The starting design is a 68-residue minibinder set against a CpsB/CapC family capsule biosynthesis tyrosine phosphatase from Eubacteriales. Its first strand pairs with a strand near the target's amino terminus, while its second strand and two helices lie against neighbouring surfaces. All structures and binding effects here, however plausible, are computed rather than measured.

Target sequence: MILRLHMGSEIACSERTLGVIIDQLESGYLLPLGTSNYILLEFDPNVEGIEILRCVKQIMELPEFGGKMYKPVIAHIERYHCFQKNPALLKTLKAWNVPMQINAYSLVEEKNESTKELARMLLKNKLVTFVGSDAHRTTHRPPNIKSGVDYIYQNCDGQYADDICFRNAERYLLGADK

Starting binder: MVRGRKVAIIAVSEDAPDEVVREFLRELLERVEDNPDFKIEFLTPSMERLYDILEEVDEELREERRRR

Predicted complex (target, then binder):
Amino acid sequence: MILRLHMGSEIACSERTLGVIIDQLESGYLLPLGTSNYILLEFDPNVEGIEILRCVKQIMELPEFGGKMYKPVIAHIERYHCFQKNPALLKTLKAWNVPMQINAYSLVEEKNESTKELARMLLKNKLVTFVGSDAHRTTHRPPNIKSGVDYIYQNCDGQYADDICFRNAERYLLGADK
Amino acid sequence: MVRGRKVAIIAVSEDAPDEVVREFLRELLERVEDNPDFKIEFLTPSMERLYDILEEVDEELREERRRR
């Protein structure tokens, strides 16, 4: 196959809806990423950090209640105000080995300085697992993805840059046996 | 029901011809332009080449939309 398309869901998550999210994953209405059991979670930008942590913990603990194992990934983590204001909360996610995803344009084109600063801090500290393109932005042309990718290769060692831009997605989302 | 935007993860083999990749990306970008419930994430192989093609296709589509 020259070109392969894999699907997943970016799941609007909250503590209130967590039970419904699990039911919808089981029914196939919501999809894990690619061929993996990673699930991409997004939260309200004003969510409290403790709610994110509680949602992640409850999902990780599902096997203790006879549920399937799912692995949370935090979508566009640079956008959440709780982490912008208190980056120390990210240490818990790191300790739990929860992958963090950022959008490439957040590194260069982003006009919100707090969002850009957090994206760059995550990159500098090697806390990013996946880089996304965000190419589906409605009514606007897609952001300049190349400038963000160039920033990564100019500011990170080559191996880490490859890992977050494509190799982690190939390995963990699309299966190591490709 | 919980809202779940569709996410596309695109794997492109290293030897895919540029024209094939360009046409695929053009079709995807045309479909997602007006669809708020569809996004493209996690572009994977040949990252620099893929982003170059994506940017060229995006510019072409933008110019076509401006012609009215």

Each candidate adds mutations to the incumbent, the best binder so far, and is compared with it.

The first candidate is Met1Gln + Arg62Ala. Met1 rests against the target's Gln24 and Tyr29, while Arg62 has no lasting partner. Binding holds steady, per the model. Gln1 keeps both contacts and adds a hydrogen bond to Tyr29, with no evident benefit. The starting design stays.

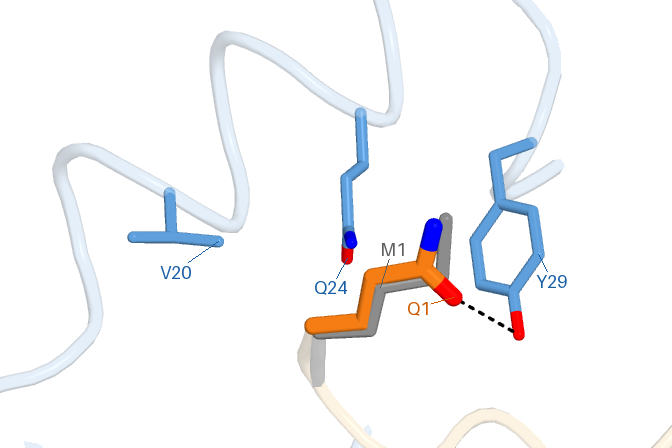
Met1Gln beside the target's Val20, Gln24 and Tyr29, with the old side chain gray, the new one orange and target residues blue. Here and below, any dashes link polar atoms that lie close in one sampled model; only those that persist from model to model count as bonds in the text.

In Ala8Trp + Asn35Ala + Thr44Val, the old residues only graze the target: Ala8 at Leu5, His6 and Met7, Asn35 at Thr138, and Thr44 at Cys165 and Phe166. Predicted affinity is maintained. Trp8 settles against Leu5 and Met7, Ala35 loses touch and Val44 remains marginal. The strand evidently has room for a large ring, but the mutations are not kept.

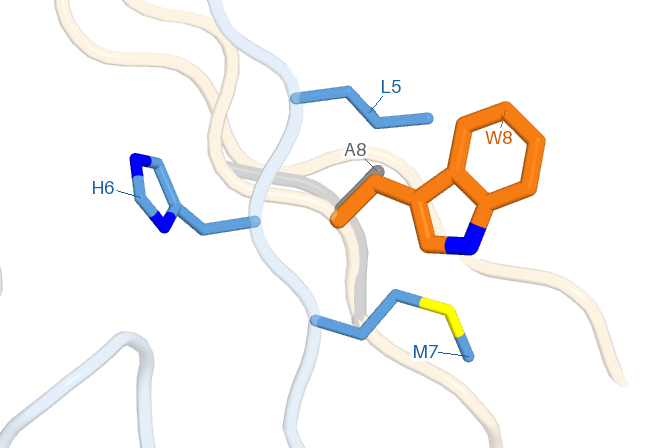
Ala8Trp with the target's Leu5, His6 and Met7.

Arg3Glu + Ala16Leu alters two loop residues. Arg3 shares a backbone hydrogen bond with the target's Ala12, and Ala16 brushes its Ile2. Predicted binding is weaker. The model cannot place this binder reliably, so neither the charge reversal nor the added bulk can be singled out.

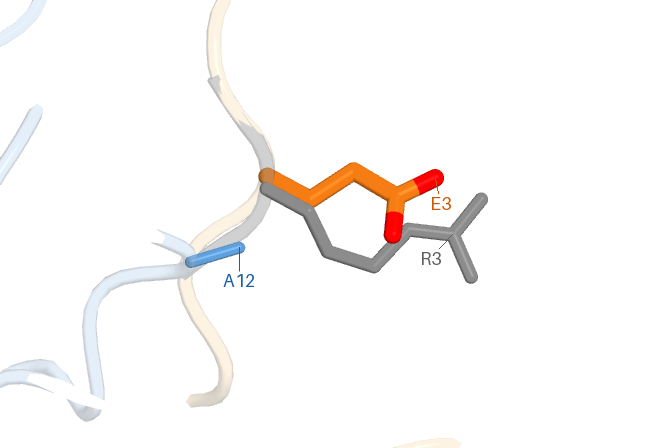
Arg3Glu with the target's Ala12.

Arg3Tyr + Glu33Gln + Glu41Ser changes Arg3 again, along with Glu33, which skims the target's Arg137, and Glu41, which lies against its Gly132 and bonds to the Ser133 backbone, close to the like-charged Asp134. The predicted call is no real change. Tyr3 keeps the backbone bond and covers the target's Thr17, Val20 and Ile21, but the binder's Val2 loses those same contacts, suggesting a mere exchange of occupants. Gln33 meets Arg137, while Ser41 makes only slight contact. The incumbent stands.

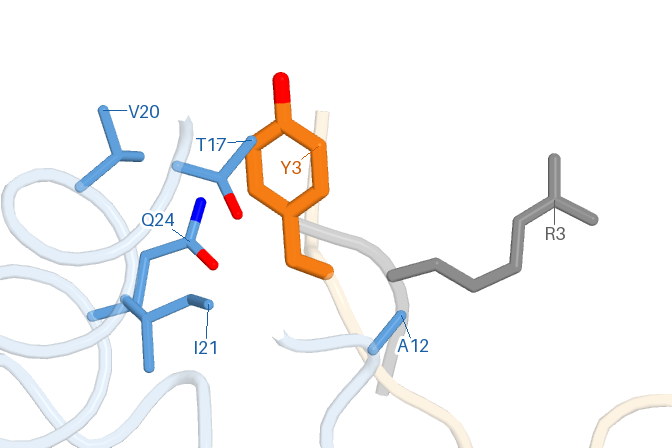
Arg3Tyr with the target's Ala12, Thr17, Val20, Ile21 and Gln24.

Lys6Glu + Phe42Glu places an acid in each strand. Lys6 lightly touches the target's Met7 and Gly8, and Phe42 its Ser133. Binding drops sharply, per the model, and no dependable pose emerges. Replacing an aromatic ring with a charge may unsettle the binder's own sheet, though either mutation could be responsible.

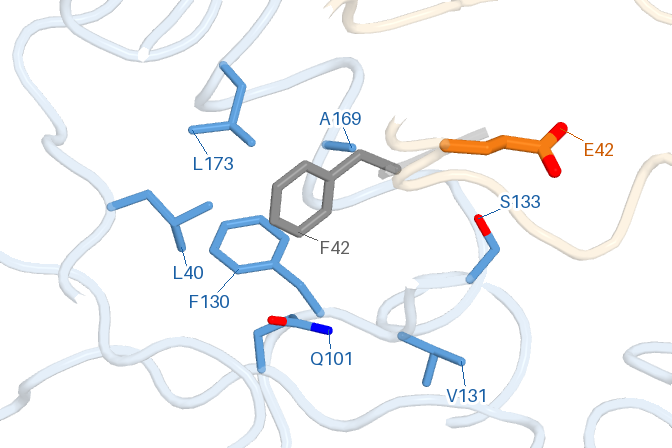
Phe42Glu with the target's Leu40, Gln101, Phe130, Val131, Ser133, Ala169 and Leu173.

In Val21Ile + Phe38Arg, Val21 grazes the target's Leu3 and Phe38 leans on its Met7. Predicted affinity decreases, and the binder's placement becomes uncertain. Arginine is plausibly a poor substitute for a ring beside methionine, but its effect is not isolated.

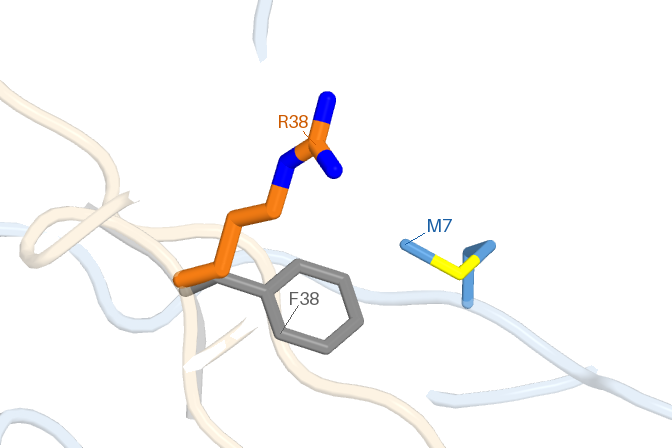
Phe38Arg with the target's Met7.

Glu41Ser + Arg62Gln replaces the glutamate at the target's Gly132 and Ser133, and an arginine with no steady contact. Predicted binding is about the same. Ser41 only brushes those two residues, and Gln62 skims the target's Arg137. Losing the hydrogen bond may be offset by relief from the target's nearby Asp134. Neither mutation is retained.

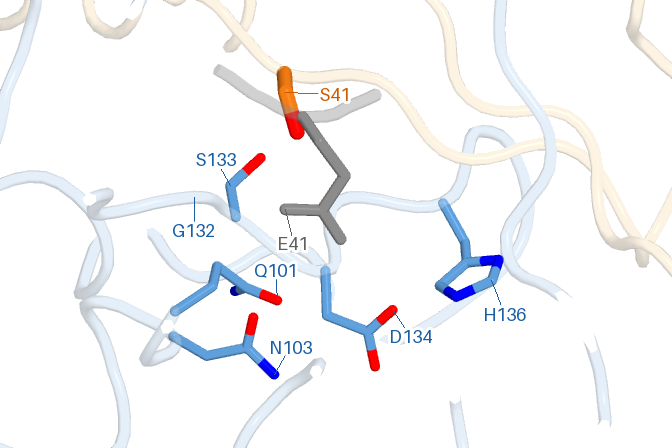
Glu41Ser with the target's Gln101, Asn103, Gly132, Ser133, Asp134 and His136.

Glu33Ala + Asp58Glu involves Glu33, marginally in touch with the target's Arg137, and Asp58, which has no regular partner. The predicted call is little effect. Ala33 grazes the target's Thr138, and Glu58 its His136, Arg137 and Pro142, contacts probably too slight to matter. The incumbent remains.

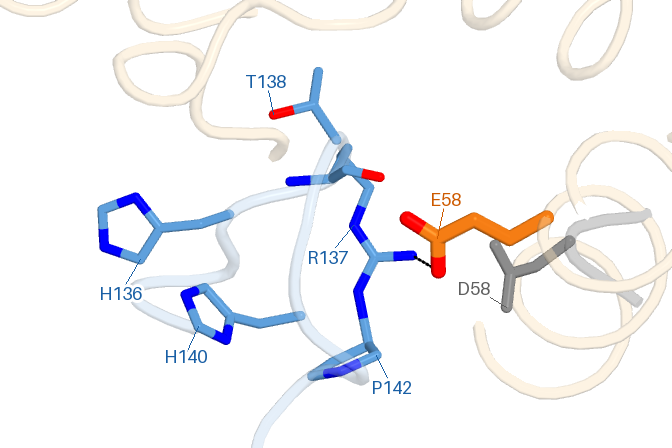
Asp58Glu with the target's His136, Arg137, Thr138, His140 and Pro142, the old binder laid onto the new pose.

Tyr51Phe removes the hydroxyl from a helix residue resting on the target's Ile145. Binding holds steady, per the model. Phe51 still meets Ile145 and also reaches the target's Ser133, so the ring seems sufficient at this stage. Tyrosine stays.

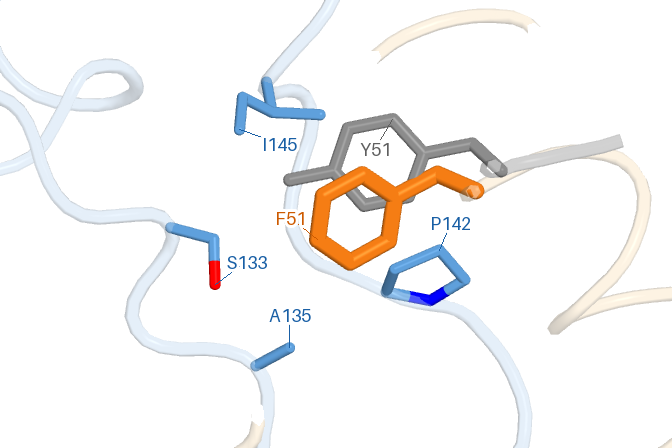
Tyr51Phe with the target's Ser133, Ala135, Pro142 and Ile145, the old binder laid onto the new pose.

Next comes Ile9Val + Phe38Arg + Arg62Glu. Ile9 pairs by backbone with the target's His6 and nestles against His6, Leu33 and Leu174. Phe38 contacts the target's Met7, and Arg62 is free. Predicted affinity decreases steeply, with no trustworthy pose. The loss exceeds that of the earlier Phe38Arg candidate, hinting that valine underfills the hydrophobic site, although the other mutations differ too.

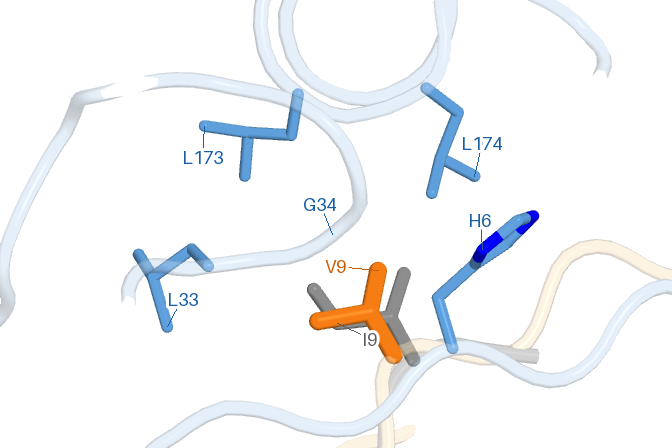
Ile9Val with the target's His6, Leu33, Gly34, Leu173 and Leu174.

Ile9Asn + Phe38Ser makes the same two hydrophobic residues, one at the target's leucines and one at its Met7, small and polar. Predicted binding is far weaker. The complex again has no settled arrangement, consistent with a need for nonpolar bulk at one or both positions.

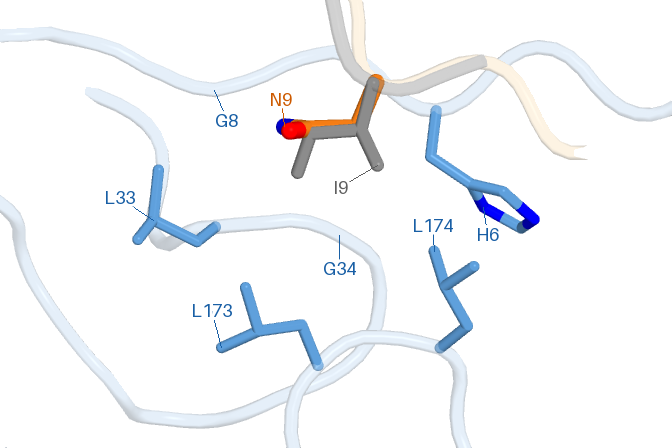
Ile9Asn with the target's His6, Gly8, Leu33, Gly34, Leu173 and Leu174.

Ala11Glu changes a strand residue that holds the target's Arg4 through backbone hydrogen bonding alone. The predicted call is enhanced binding. Glu11 keeps that pairing, lies along the target's Arg4 and Leu174, and hydrogen-bonds to its His6. The binder's Arg3 also gains a salt bridge to the target's Glu42. A long acidic side chain probably suits this spot because its stem supplies packing while its tip sits among basic and hydrogen-bonding groups. This candidate becomes the incumbent.

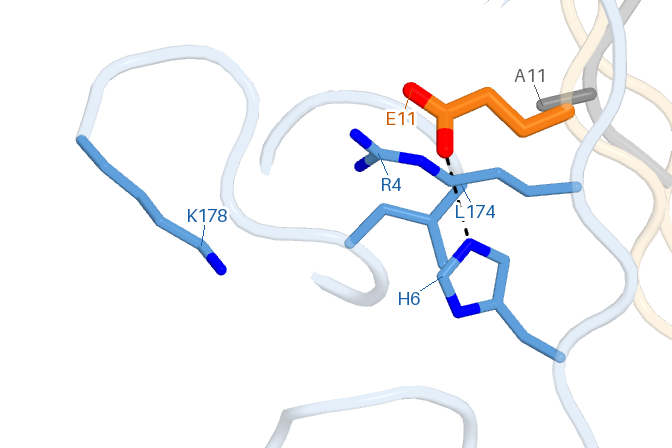
Ala11Glu with the target's Arg4, His6, Leu174 and Lys178.

In Ala16Val + Glu48Ala, Ala16 brushes the target's Ile2, and Glu48 sits near its like-charged Asp150. Binding rises, per the model. Val16 and the binder's Asp15 now press against the target's Met1, Glu11 shifts its packing from the target's Arg4 to Ile2, and Ala48 makes no steady contact. Added packing and reduced repulsion could both contribute. Bulk alone is unlikely to explain it, given how the Leu16 candidate fared. Both mutations are carried forward.

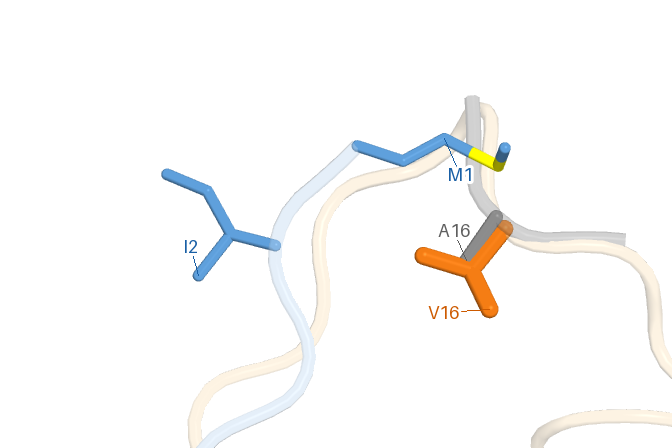
Ala16Val with the target's Met1 and Ile2.

Arg5Lys + Leu43Val alters both strands. Arg5 binds the target's Glu10 by backbone and salt bridge, while Leu43 grazes its Cys165 and Phe166. Predicted affinity increases. Lys5 keeps the backbone bond and rests against Glu10 without the salt bridge. Val43 fits against the target's Ala169, Glu170 and Leu174. A branched, strand-favoring residue may seat better there, though the two effects cannot be separated. Both join the incumbent.

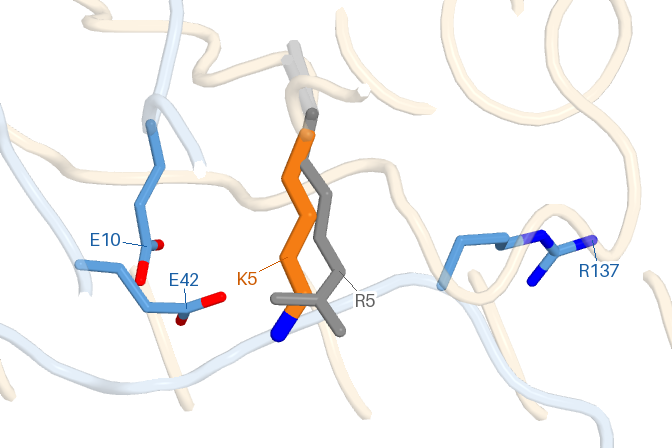
Arg5Lys with the target's Glu10, Glu42 and Arg137.

Leu28Ile changes a helix residue in slight contact with the target's Leu5. Predicted binding is about the same. Ile28 meets Leu5 more fully, and the binder's Val12 contacts the target's Leu3, but either isomer appears adequate. Leucine stays.

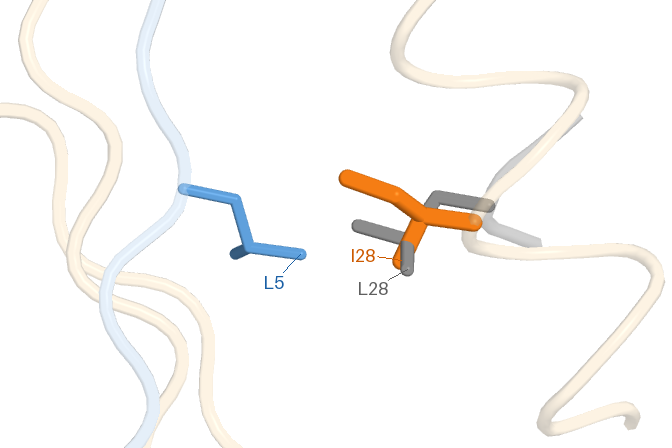
Leu28Ile with the target's Leu5.

In Ala8Phe + Ile10Val + Leu50His, Ala8 skims the target's Leu5, His6 and Met7, Ile10 skims its Leu3, Arg4 and Leu5, and Leu50 has no lasting contact. The predicted call is enhanced binding. Phe8 covers Leu5 and Met7, while Val10 remains marginal and His50 stays clear. The binder's Val7 and Ile9 gain contacts along the target strand, as its Leu29, Glu33 and Asp34 release the target's Arg137. The ring may help seat the strand, but the Trp8 candidate made the same ring contacts without a gain, so the cause is uncertain. All three are adopted.

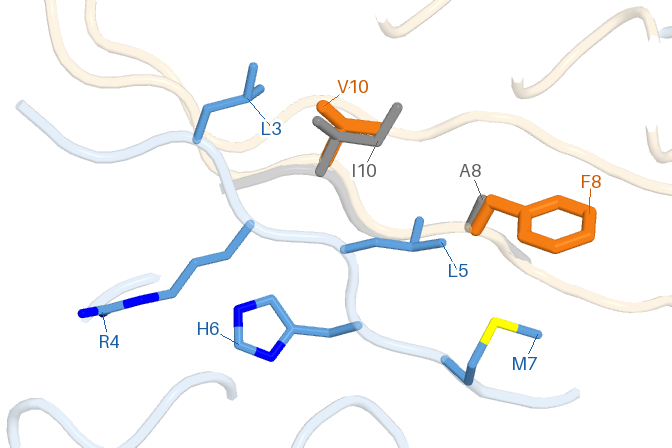
Ala8Phe and Ile10Val with the target's Leu3, Arg4, Leu5, His6 and Met7.

Val10Ile + Thr44Ser + Arg62Glu follows. Val10 grazes the target's Leu3 to Leu5 and Thr44 its Phe166, while Arg62 now bonds to its Thr138 backbone near the like-charged Arg137. Binding holds steady, per the model. Ile10 and Ser44 stay peripheral, and Glu62 loses contact, shedding bond and repulsion together. The result suggests that Val10 contributed little to the preceding gain. The incumbent stands.

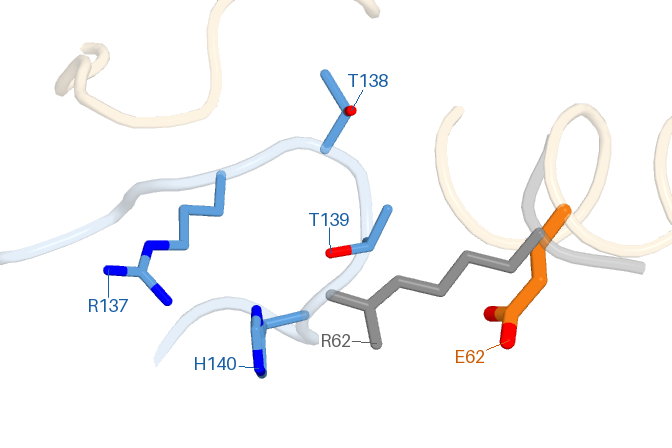
Arg62Glu with the target's Arg137, Thr138, Thr139 and His140.

In Pro17Arg + Ile40Met + Glu41Ile, Pro17 brushes the target's Met1, and Ile40 bonds by backbone to its Ser133. Glu41 lies against the target's Gly132 and hydrogen-bonds to both backbone and side chain of Ser133. Predicted affinity decreases. Arg17 has no steady partner, Met40 retains a backbone bond, and Ile41 forfeits the glutamate's hydrogen bonds. The binder's Tyr51 also loses a bond to Ser133, and new salt bridges from its Lys5 do not compensate. This site may prefer a polar residue at 41, since serine was tolerated, but the other mutations could share the blame.

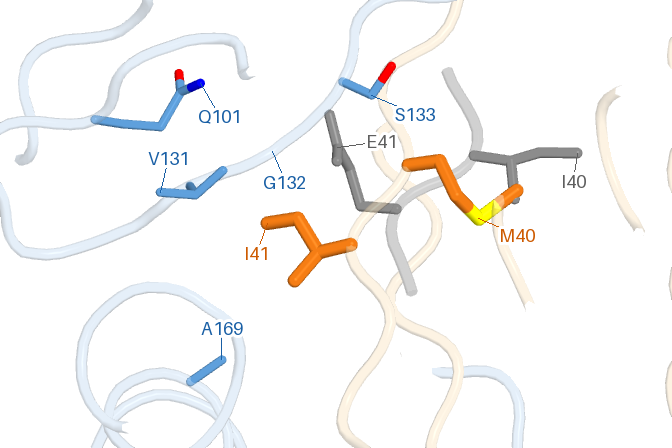
Glu41Ile and Ile40Met with the target's Gln101, Val131, Gly132, Ser133 and Ala169.

The best design carries Arg5Lys + Ala8Phe + Ile10Val + Ala11Glu + Ala16Val + Leu43Val + Glu48Ala + Leu50His. It is predicted to bind far better than the start, with a confidently modelled interface.

Final binder: MVRGKKVFIVEVSEDVPDEVVREFLRELLERVEDNPDFKIEFVTPSMARHYDILEEVDEELREERRRR

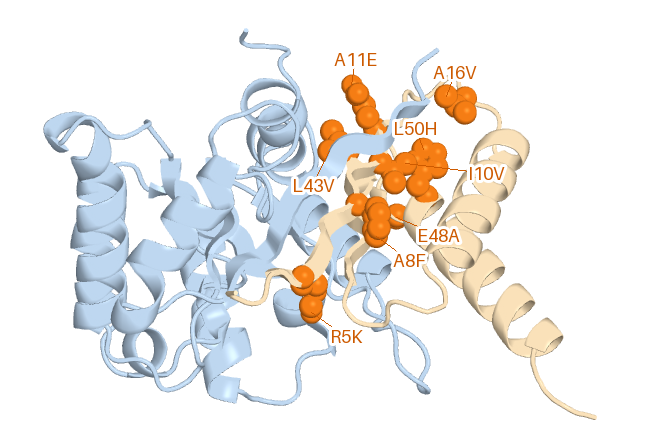
The whole final complex, with the target pale blue, the binder pale orange and side chains that differ from the start as orange spheres.

The predictions favor a binder that pairs with the target's amino-terminal strand through the backbones of binder residues 3, 5, 7, 9, 11 and 13. Along that strand they favor isoleucine at 9 against the target's Leu33 and Leu174, and glutamate at 11 beside its Arg4 and His6, the only gain traced to a single mutation. With less certainty, they favor phenylalanine at 8 over the target's Leu5 and Met7, and valine at 16 against its Met1.

Elsewhere, the favored binder has valine at 43 by the target's Ala169 and Leu174, a polar residue at 41 by its Ser133, an aromatic ring at 51 on its Ile145, and no acid at 48 near its Asp150. Binder positions 33, 44 and 62 appear permissive. The changes to avoid, all seen only in combination, are shrinking Ile9, making Phe38 polar or charged, putting acids at 6 and 42, pairing Glu3 with Leu16, and placing isoleucine at 41.